# Nanobody side chains against ribonuclease VapC

The target is ribonuclease VapC from Balneolaceae.

Target sequence: MKLLLDTNIVIYFLNGDKRLLSLLDGMEVHLSFITELELLSYPDISDQERVGIEAFLKDSMIHNISREIKEKTIELRKAHKLKLPDCIIAATAILENISLFSADKAFNRVEELSFIDFEV

Starting nanobody, numbered sequentially along the chain: QVQLVESGGGLVQPGGSLRLSCAASGFIFSLMAFGWYRQAPGKQRELVARFLSDGGTEYADSVKGRFTISGDNAKNTVYLQMNSLKPEDTAVYYCNARPRSLSSSSRGPPYWGQGTQVTVSS

Folding the sequences together gives this model.
Amino acid sequence: MKLLLDTNIVIYFLNGDKRLLSLLDGMEVHLSFITELELLSYPDISDQERVGIEAFLKDSMIHNISREIKEKTIELRKAHKLKLPDCIIAATAILENISLFSADKAFNRVEELSFIDFEV
Amino acid sequence: QVQLVESGGGLVQPGGSLRLSCAASGFIFSLMAFGWYRQAPGKQRELVARFLSDGGTEYADSVKGRFTISGDNAKNTVYLQMNSLKPEDTAVYYCNARPRSLSSSSRGPPYWGQGTQVTVSS
């Protein structure tokens, strides 16, 4: 079973949220490259913290940018009041035909998107 | 398990000082943005002080110059130093934590602590 996570879900998971630990067990985790960039860009992350992040990323299927993702992102940005990184994440989920798991209810507006809501 | 536990509240005279602590067990501290909020009886919860995703800080106007937020990553603890306390600072003080967004990504909803009472009275 495949699930695409936004960056916030990954952060909750890495912080040991037991609901996410249970729910994601046995799932094939998919990420946008934008999530990889955000997780590795924290300027004050410790070496120990970075090792944990990198281990998670290594176990994930990371989707890089493509022409198709760029085009879908532009379409979603024009059609919805989503921030640009969120449009990239949604575009990736739509094009890969994978459900997006997120706590951001704004994704409910994207009809093309299979959206699964996480209540924090 | 994600847990936030506030401590350090109590009764203090006007002009006094208190230091609140928020212990954040189970967190990757650097991935979270922490803040302090307060709620007086009959009022809505309001911001007191918080870390911004870029590393800066934000304070309510009513506490600027008197309160300081700080953190200790080694202890996974966030502090609120409260000086020159006034009776209007009386409230339950809450710590929260939410994912630290570095870009235009939406902020995730926060985890909340249980709160600690601060009472400023003669």

All structures and binding effects described here are predicted by computation, and none has been measured in the laboratory.

## Round 1: S104T + G108S

The swaps S104T + G108S lower predicted affinity. In the binder's CDR3 loop, Ser104 makes a backbone hydrogen bond to target Lys83, while Gly108 only grazes target Asn8 and Tyr12. Both replacements hydrogen-bond to Asn8, but the Lys83 bond disappears, as does binder Leu102's contact with target Tyr42. The new bonds apparently do not repay those losses, and the starting design remains the current lead.

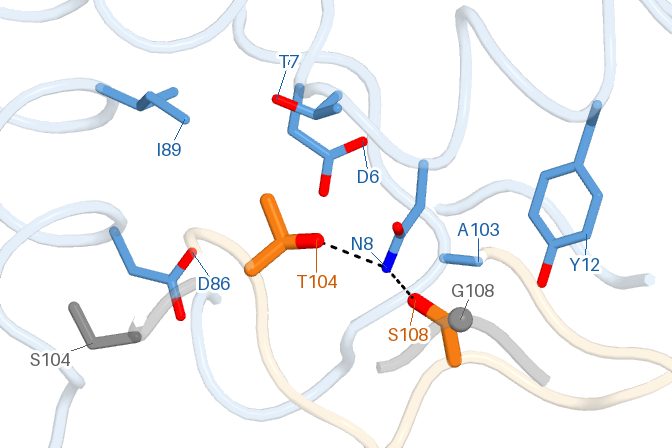
S104T + G108S near target Asn8 and Tyr12, with the old binder laid onto the new pose, old side chains in gray, new ones in orange and target residues in blue. Throughout, dashed lines are the polar contacts of just the one model drawn; the discussion ignores those that don't recur across predictions.

## Round 2: P99M + R100W

With P99M + R100W, the design ranks far worse. In the lead's CDR3, Pro99 rests against target Asn8, Ile11 and Tyr12, and Arg100 holds target Tyr42 and forms a salt bridge with Asp44. The variant cannot be placed reliably on the target. Losing proline's rigidity or arginine's charge could matter, as could the added bulk, but the causes cannot be separated.

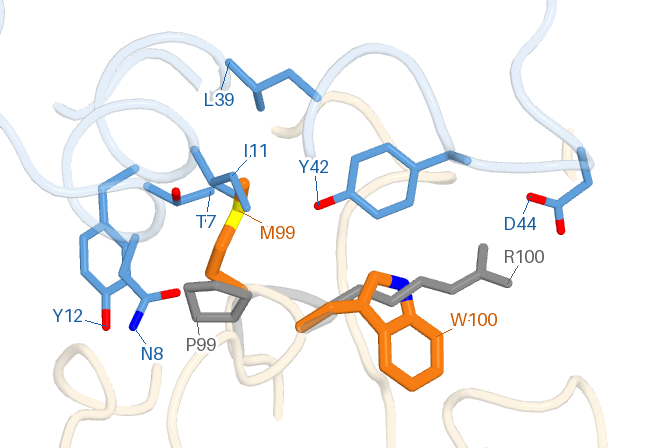
P99M + R100W laid onto the earlier design's pose, near target Asn8, Ile11, Tyr12, Tyr42 and Asp44.

## Round 3: Y111F

Y111F is expected to give a weaker binder. Tyr111, in CDR3, lies against target Tyr12 and Val120 and hydrogen-bonds to Asp17. Phenylalanine lacks the hydroxyl and keeps only the Tyr12 contact. Although new hydrogen bonds form elsewhere, the ring alone seems an incomplete substitute, and tyrosine stays.

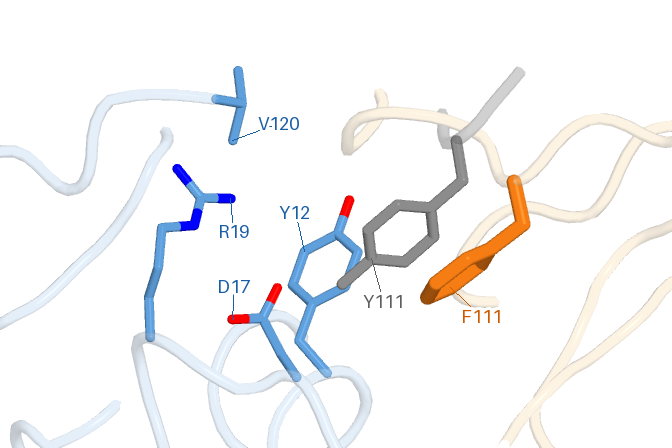
Y111F beside target Tyr12, Asp17, Arg19 and Val120.

## Round 4: L31W

Predicted affinity is lower with L31W. Leu31, in CDR1, occupies a hydrophobic patch formed by target Ile11, Tyr42, Ile45 and Ile53. Tryptophan reaches these and also Leu14 and Leu39, but binder Ser30 loses its backbone bond to target Glu49, and binder Met32 leaves target Asn15. The large ring may gain its contacts by displacing its neighbors, so leucine is kept.

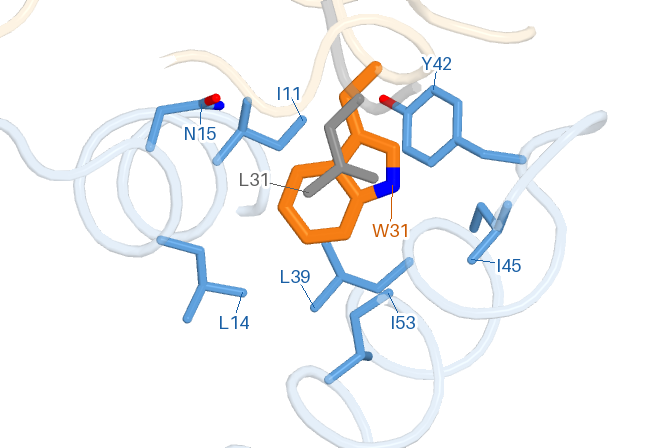
L31W among target Ile11, Leu14, Leu39, Tyr42, Ile45 and Ile53.

## Round 5: L102S

L102S ranks about the same as the current lead, which stays in place. This CDR3 position gives up leucine's contacts with target Ser41 and Tyr42 for a backbone hydrogen bond to Glu38. CDR1 gains bonds to target Asp44 and Glu49, while binder Tyr111 loses target Asp17 and Val120. The even trade suggests that position 102 need not be hydrophobic.

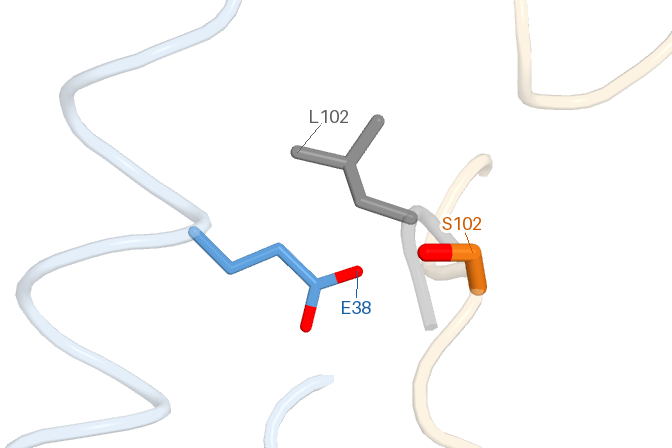
L102S near target Glu38, with the old binder laid onto the new pose.

## Round 6: Y111R

The Y111R variant ranks worse. Like tyrosine, arginine touches target Tyr12 and Val120, and it turns the hydrogen bond with Asp17 into a salt bridge. It also brings a positive charge close to target Arg19. That repulsion, or the greater flexibility of the side chain, may outweigh the salt bridge.

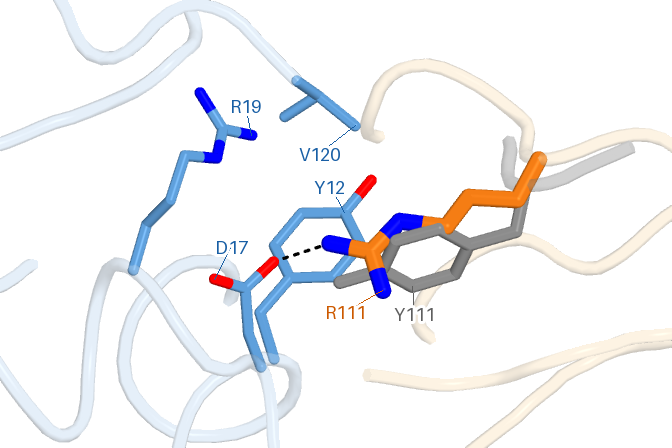
Y111R beside target Tyr12, Asp17, Arg19 and Val120.

## Round 7: Y111P

Y111P is expected to make a much weaker binder. No dependable binding arrangement emerges, so there are no new contacts to compare. Proline removes the aromatic ring that meets target Tyr12 and Val120, and it restricts the backbone, which could distort the end of CDR3.

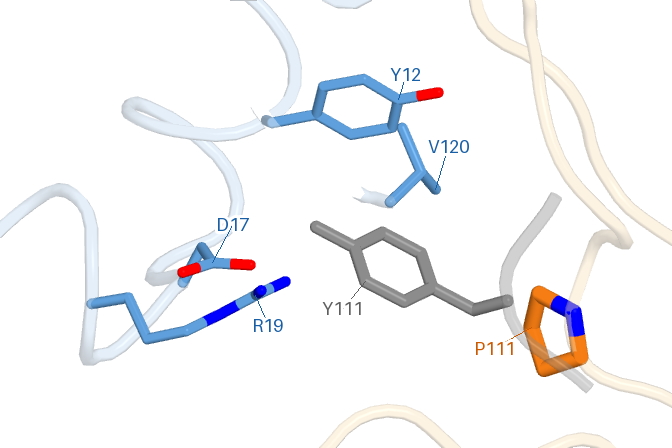
Y111P with target Tyr12, Asp17, Arg19 and Val120.

## Round 8: L31G + S104N

Combining L31G + S104N leaves predicted affinity essentially unchanged, and the lead is retained. Binder Gly31 all but vacates the hydrophobic patch, just brushing target Ile11 and Tyr42. Binder Asn104 replaces the backbone bond to target Lys83 with hydrogen bonds to Asp6, Asn8 and Asp86. Polar gains may offset lost packing, so the result does not establish that Leu31 is dispensable.

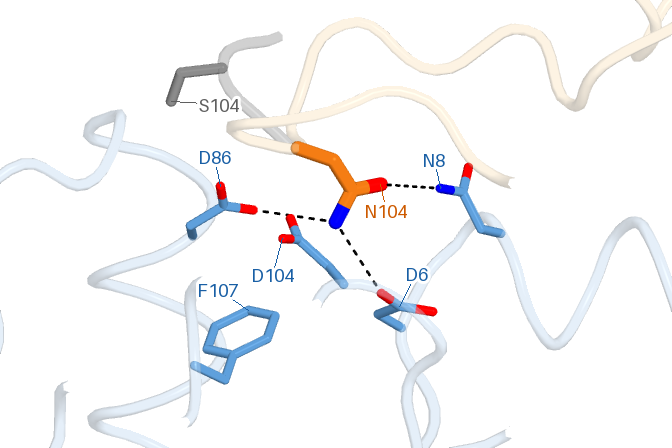
S104N near target Asp6, Asn8 and Asp86, with the old binder laid onto the new pose.

## Round 9: S30I

S30I makes no real difference to the ranking and is not adopted. Ser30, in CDR1, touches target Ile45 and hydrogen-bonds to Glu49 through both backbone and side chain. Isoleucine trades those bonds for broader contact with target Tyr42, Asp44, Ile45 and Glu49, while binder Leu31 loses target Ile53. Polar and nonpolar solutions appear comparable here.

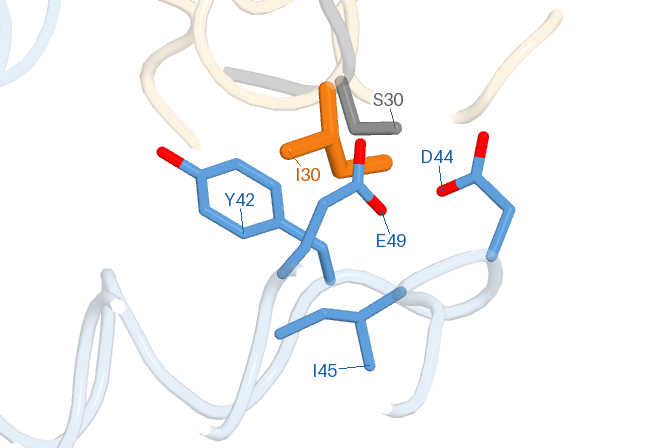
S30I against target Tyr42, Asp44, Ile45 and Glu49.

## Round 10: L102R

With L102R, predicted affinity is higher, and this variant becomes the current lead. The position exchanges its contacts with target Ser41 and Tyr42 for a backbone bond to Glu38, and binder Tyr111 again loses target Asp17 and Val120. Serine does the same without benefit, so these contacts do not explain the gain. A plausible reason is arginine's positive charge near the acidic target residues Asp6, Glu38 and Asp86.

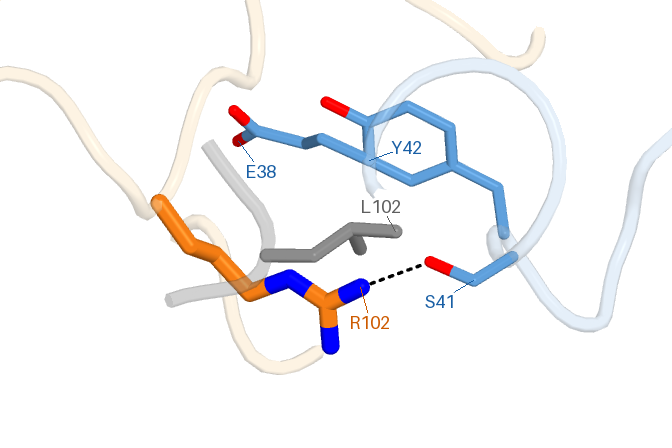
L102R beside target Glu38, Ser41 and Tyr42.

## Round 11: P110G

P110G ranks worse than the current lead. Neither residue makes lasting contact with the target from this CDR3 position, yet hydrogen bonds shift along the loop. Binder Ser103 and Ser104 gain partners, while binder Ser105 loses target Lys83 and Asp86, and binder Ser106 loses target Asp104. Proline probably helps indirectly by holding the loop's shape, and it stays.

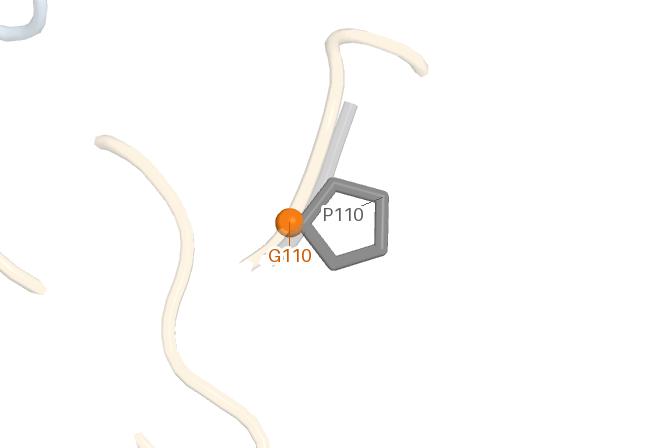
P110G, with no target residue close enough to be drawn.

## Round 12: S101G

S101G is expected to produce a stronger binder and is carried forward. Ser101, in CDR3, touches target Thr7 and hydrogen-bonds to Glu38, whereas glycine bonds through its backbone to target Asn8 and Tyr42. Removing the side chain may let the backbone settle closer. The gain comes even though binder Arg100 loses its salt bridge to target Asp44 and binder Arg107 approaches the like-charged target Lys83.

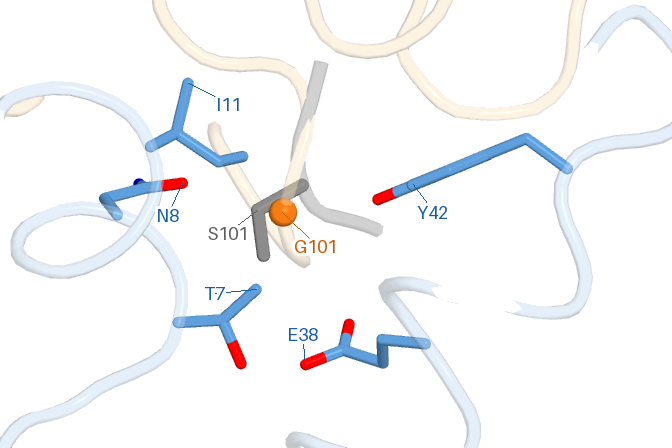
S101G among target Thr7, Asn8, Glu38 and Tyr42.

## Round 13: G101S + S103D

The pair G101S + S103D ranks better and becomes the current lead. The restored Ser101 gives up glycine's backbone bonds and only skims target Tyr42. Further along CDR3, Ser103 hardly reaches target Asn8, but its replacement, Asp103, lies against target Lys83. Binder Arg102 gains a salt bridge to target Asp6, and binder Arg107 no longer crowds Lys83.

This design differs from the round 10 lead only by S103D, so aspartate earns the credit for the advance over that design. Its negative charge probably suits the nearby lysine and may help position the loop's arginines.

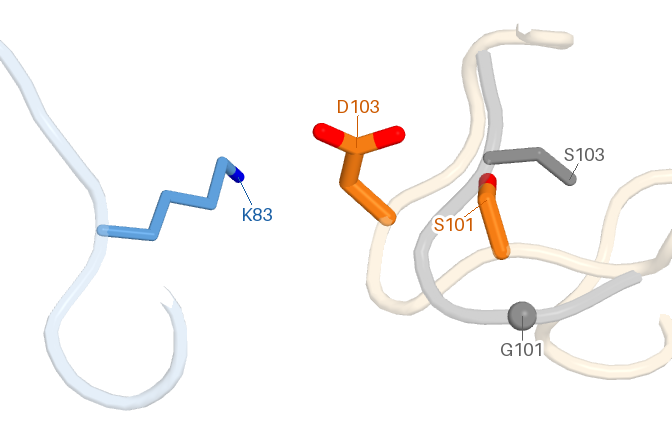
G101S + S103D with target Lys83, the old binder laid onto the new pose.

## Round 14: G26Y + R107S

Predicted affinity is lower for G26Y + R107S. In CDR1, Tyr26 makes fuller contact with target Asn15 than glycine does. In CDR3, Arg107 forms salt bridges with target Asp86 and Asp104, and serine loses them, keeping only a faint contact with target Asn8. The binder also shifts on the target. The missing salt bridges are a likely cause, though the tyrosine may contribute.

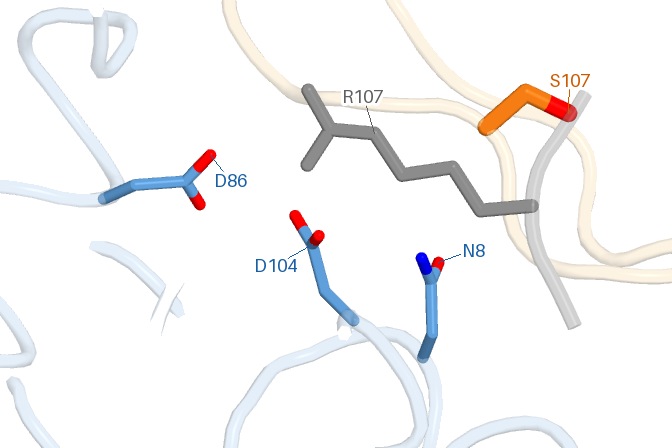
R107S near target Asn8, Asp86 and Asp104.

## Round 15: Y111E

Y111E yields a design expected to be a weaker binder. In the current lead, Tyr111 still rests against target Tyr12, whereas glutamate finds no consistent partner. A flexible acid is probably a poor replacement for this ring contact, particularly with target Asp17 nearby.

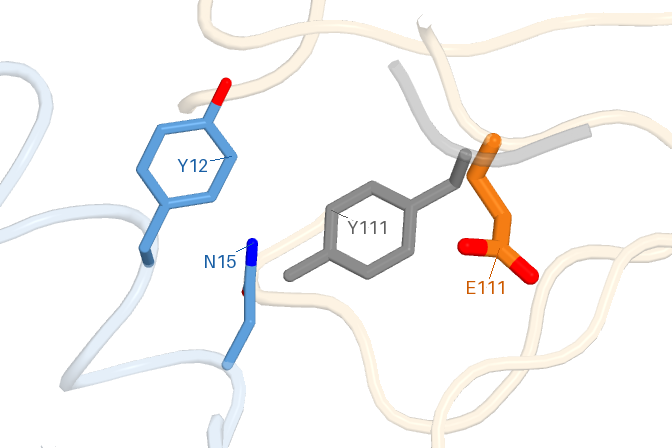
Y111E near target Tyr12 and Asn15.

## Round 16: G108D + Y111D

Together, G108D + Y111D rank far worse. Binder Asp108 hydrogen-bonds to target Asn8 and presses against Tyr12, which glycine scarcely reaches, while binder Asp111 loses tyrosine's hold on the target. Binder Pro109 also parts from Tyr12, and binder Arg102 loses its salt bridge to target Asp6. Crowding at 108 and the missing ring at 111 may both contribute.

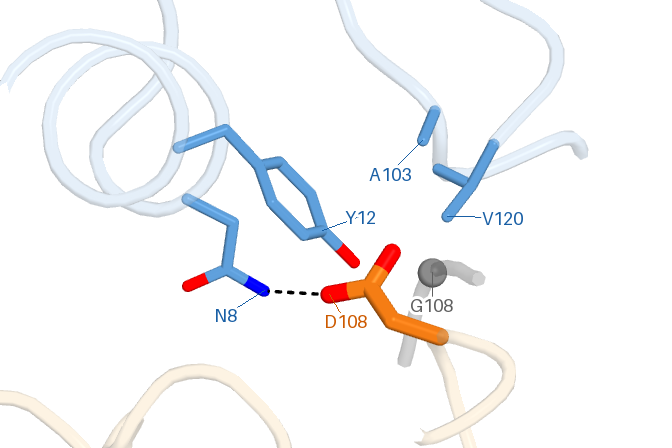
G108D among target Asn8, Tyr12, Ala103 and Val120.

## Round 17: D103S + R107S

With D103S + R107S, predicted affinity is much lower. Binder position 103 moves from target Lys83 to Glu38 and Pro85, and position 107 again loses its salt bridges to target Asp86 and Asp104. Binder Arg102 also loses its bridges to target Asp6 and Glu38. Several new hydrogen bonds to Glu38 do not appear to compensate, suggesting that the charged residues work as a network.

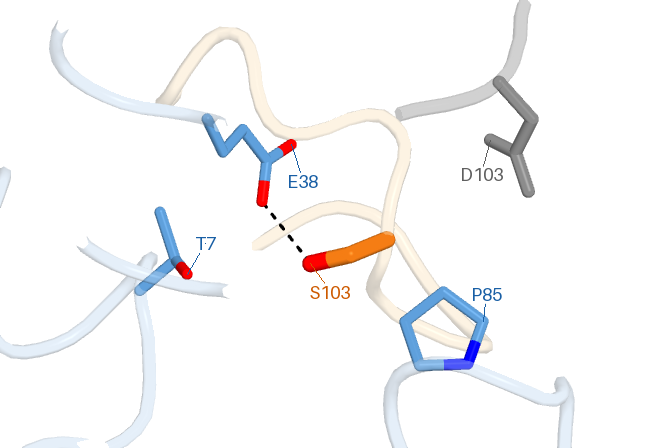
D103S near target Thr7, Glu38 and Pro85, with the old binder laid onto the new pose.

## Round 18: F27S

F27S ranks far worse. In the lead's CDR1, Phe27 makes only glancing contact with target Asn15, as does serine, and the variant even gains contacts elsewhere. The interface therefore does not explain the drop. The aromatic ring may support the shape of CDR1 from within the nanobody.

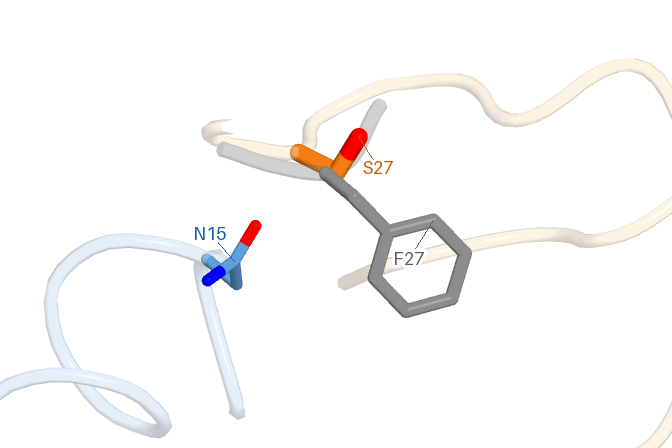
F27S near target Asn15.

## The final design: L102R + S103D

The best design is the round 13 lead, which carries L102R + S103D. It ranks far better than the starting nanobody, and its interface is predicted with confidence.

Final sequence: QVQLVESGGGLVQPGGSLRLSCAASGFIFSLMAFGWYRQAPGKQRELVARFLSDGGTEYADSVKGRFTISGDNAKNTVYLQMNSLKPEDTAVYYCNARPRSRDSSSRGPPYWGQGTQVTVSS

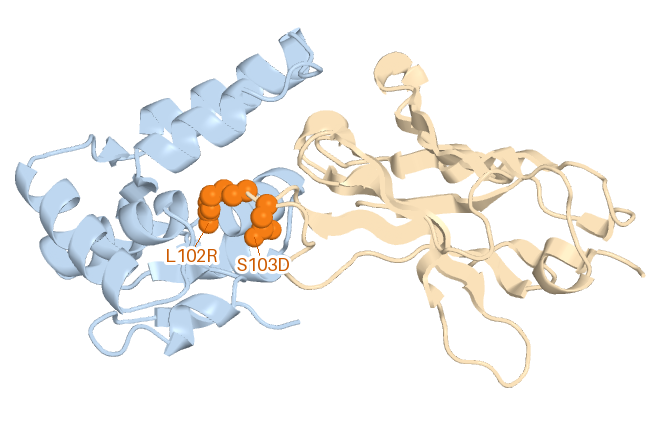
The whole final complex, with the target in pale blue, the binder in pale orange and the side chains that differ from the start as orange spheres.

## What this target wants from a binder

The predictions favor positive charge facing the target's acidic cluster. Binder Arg102 forms salt bridges with target Asp6, Glu38 and Asp86, and binder Arg107 with target Asp86 and Asp104. An acidic residue at binder position 103 suits the neighboring target Lys83.

They also favor well-fitted packing. Binder Leu31 fills the patch at target Ile11, Leu39, Tyr42 and Ile53, where tryptophan does worse. Binder Ile28 meets target Leu14, and Ser30 hydrogen-bonds to target Asp44 and Glu49, although isoleucine at 30 does about as well. Binder Arg100 rests on target Tyr42, while Pro99, Pro109 and Tyr111 gather around target Tyr12. At 111, tyrosine outranks every alternative tried.

The changes to avoid, by these predictions, are removing the arginines' charge, replacing Tyr111, and putting bulky residues at 99 and 100 together. Both variants that enlarge binder Gly108 also rank worse, though neither isolates that swap. Binder Phe27 and Pro110 are worth keeping despite having little or no target contact, probably because they shape the loops that carry the interface.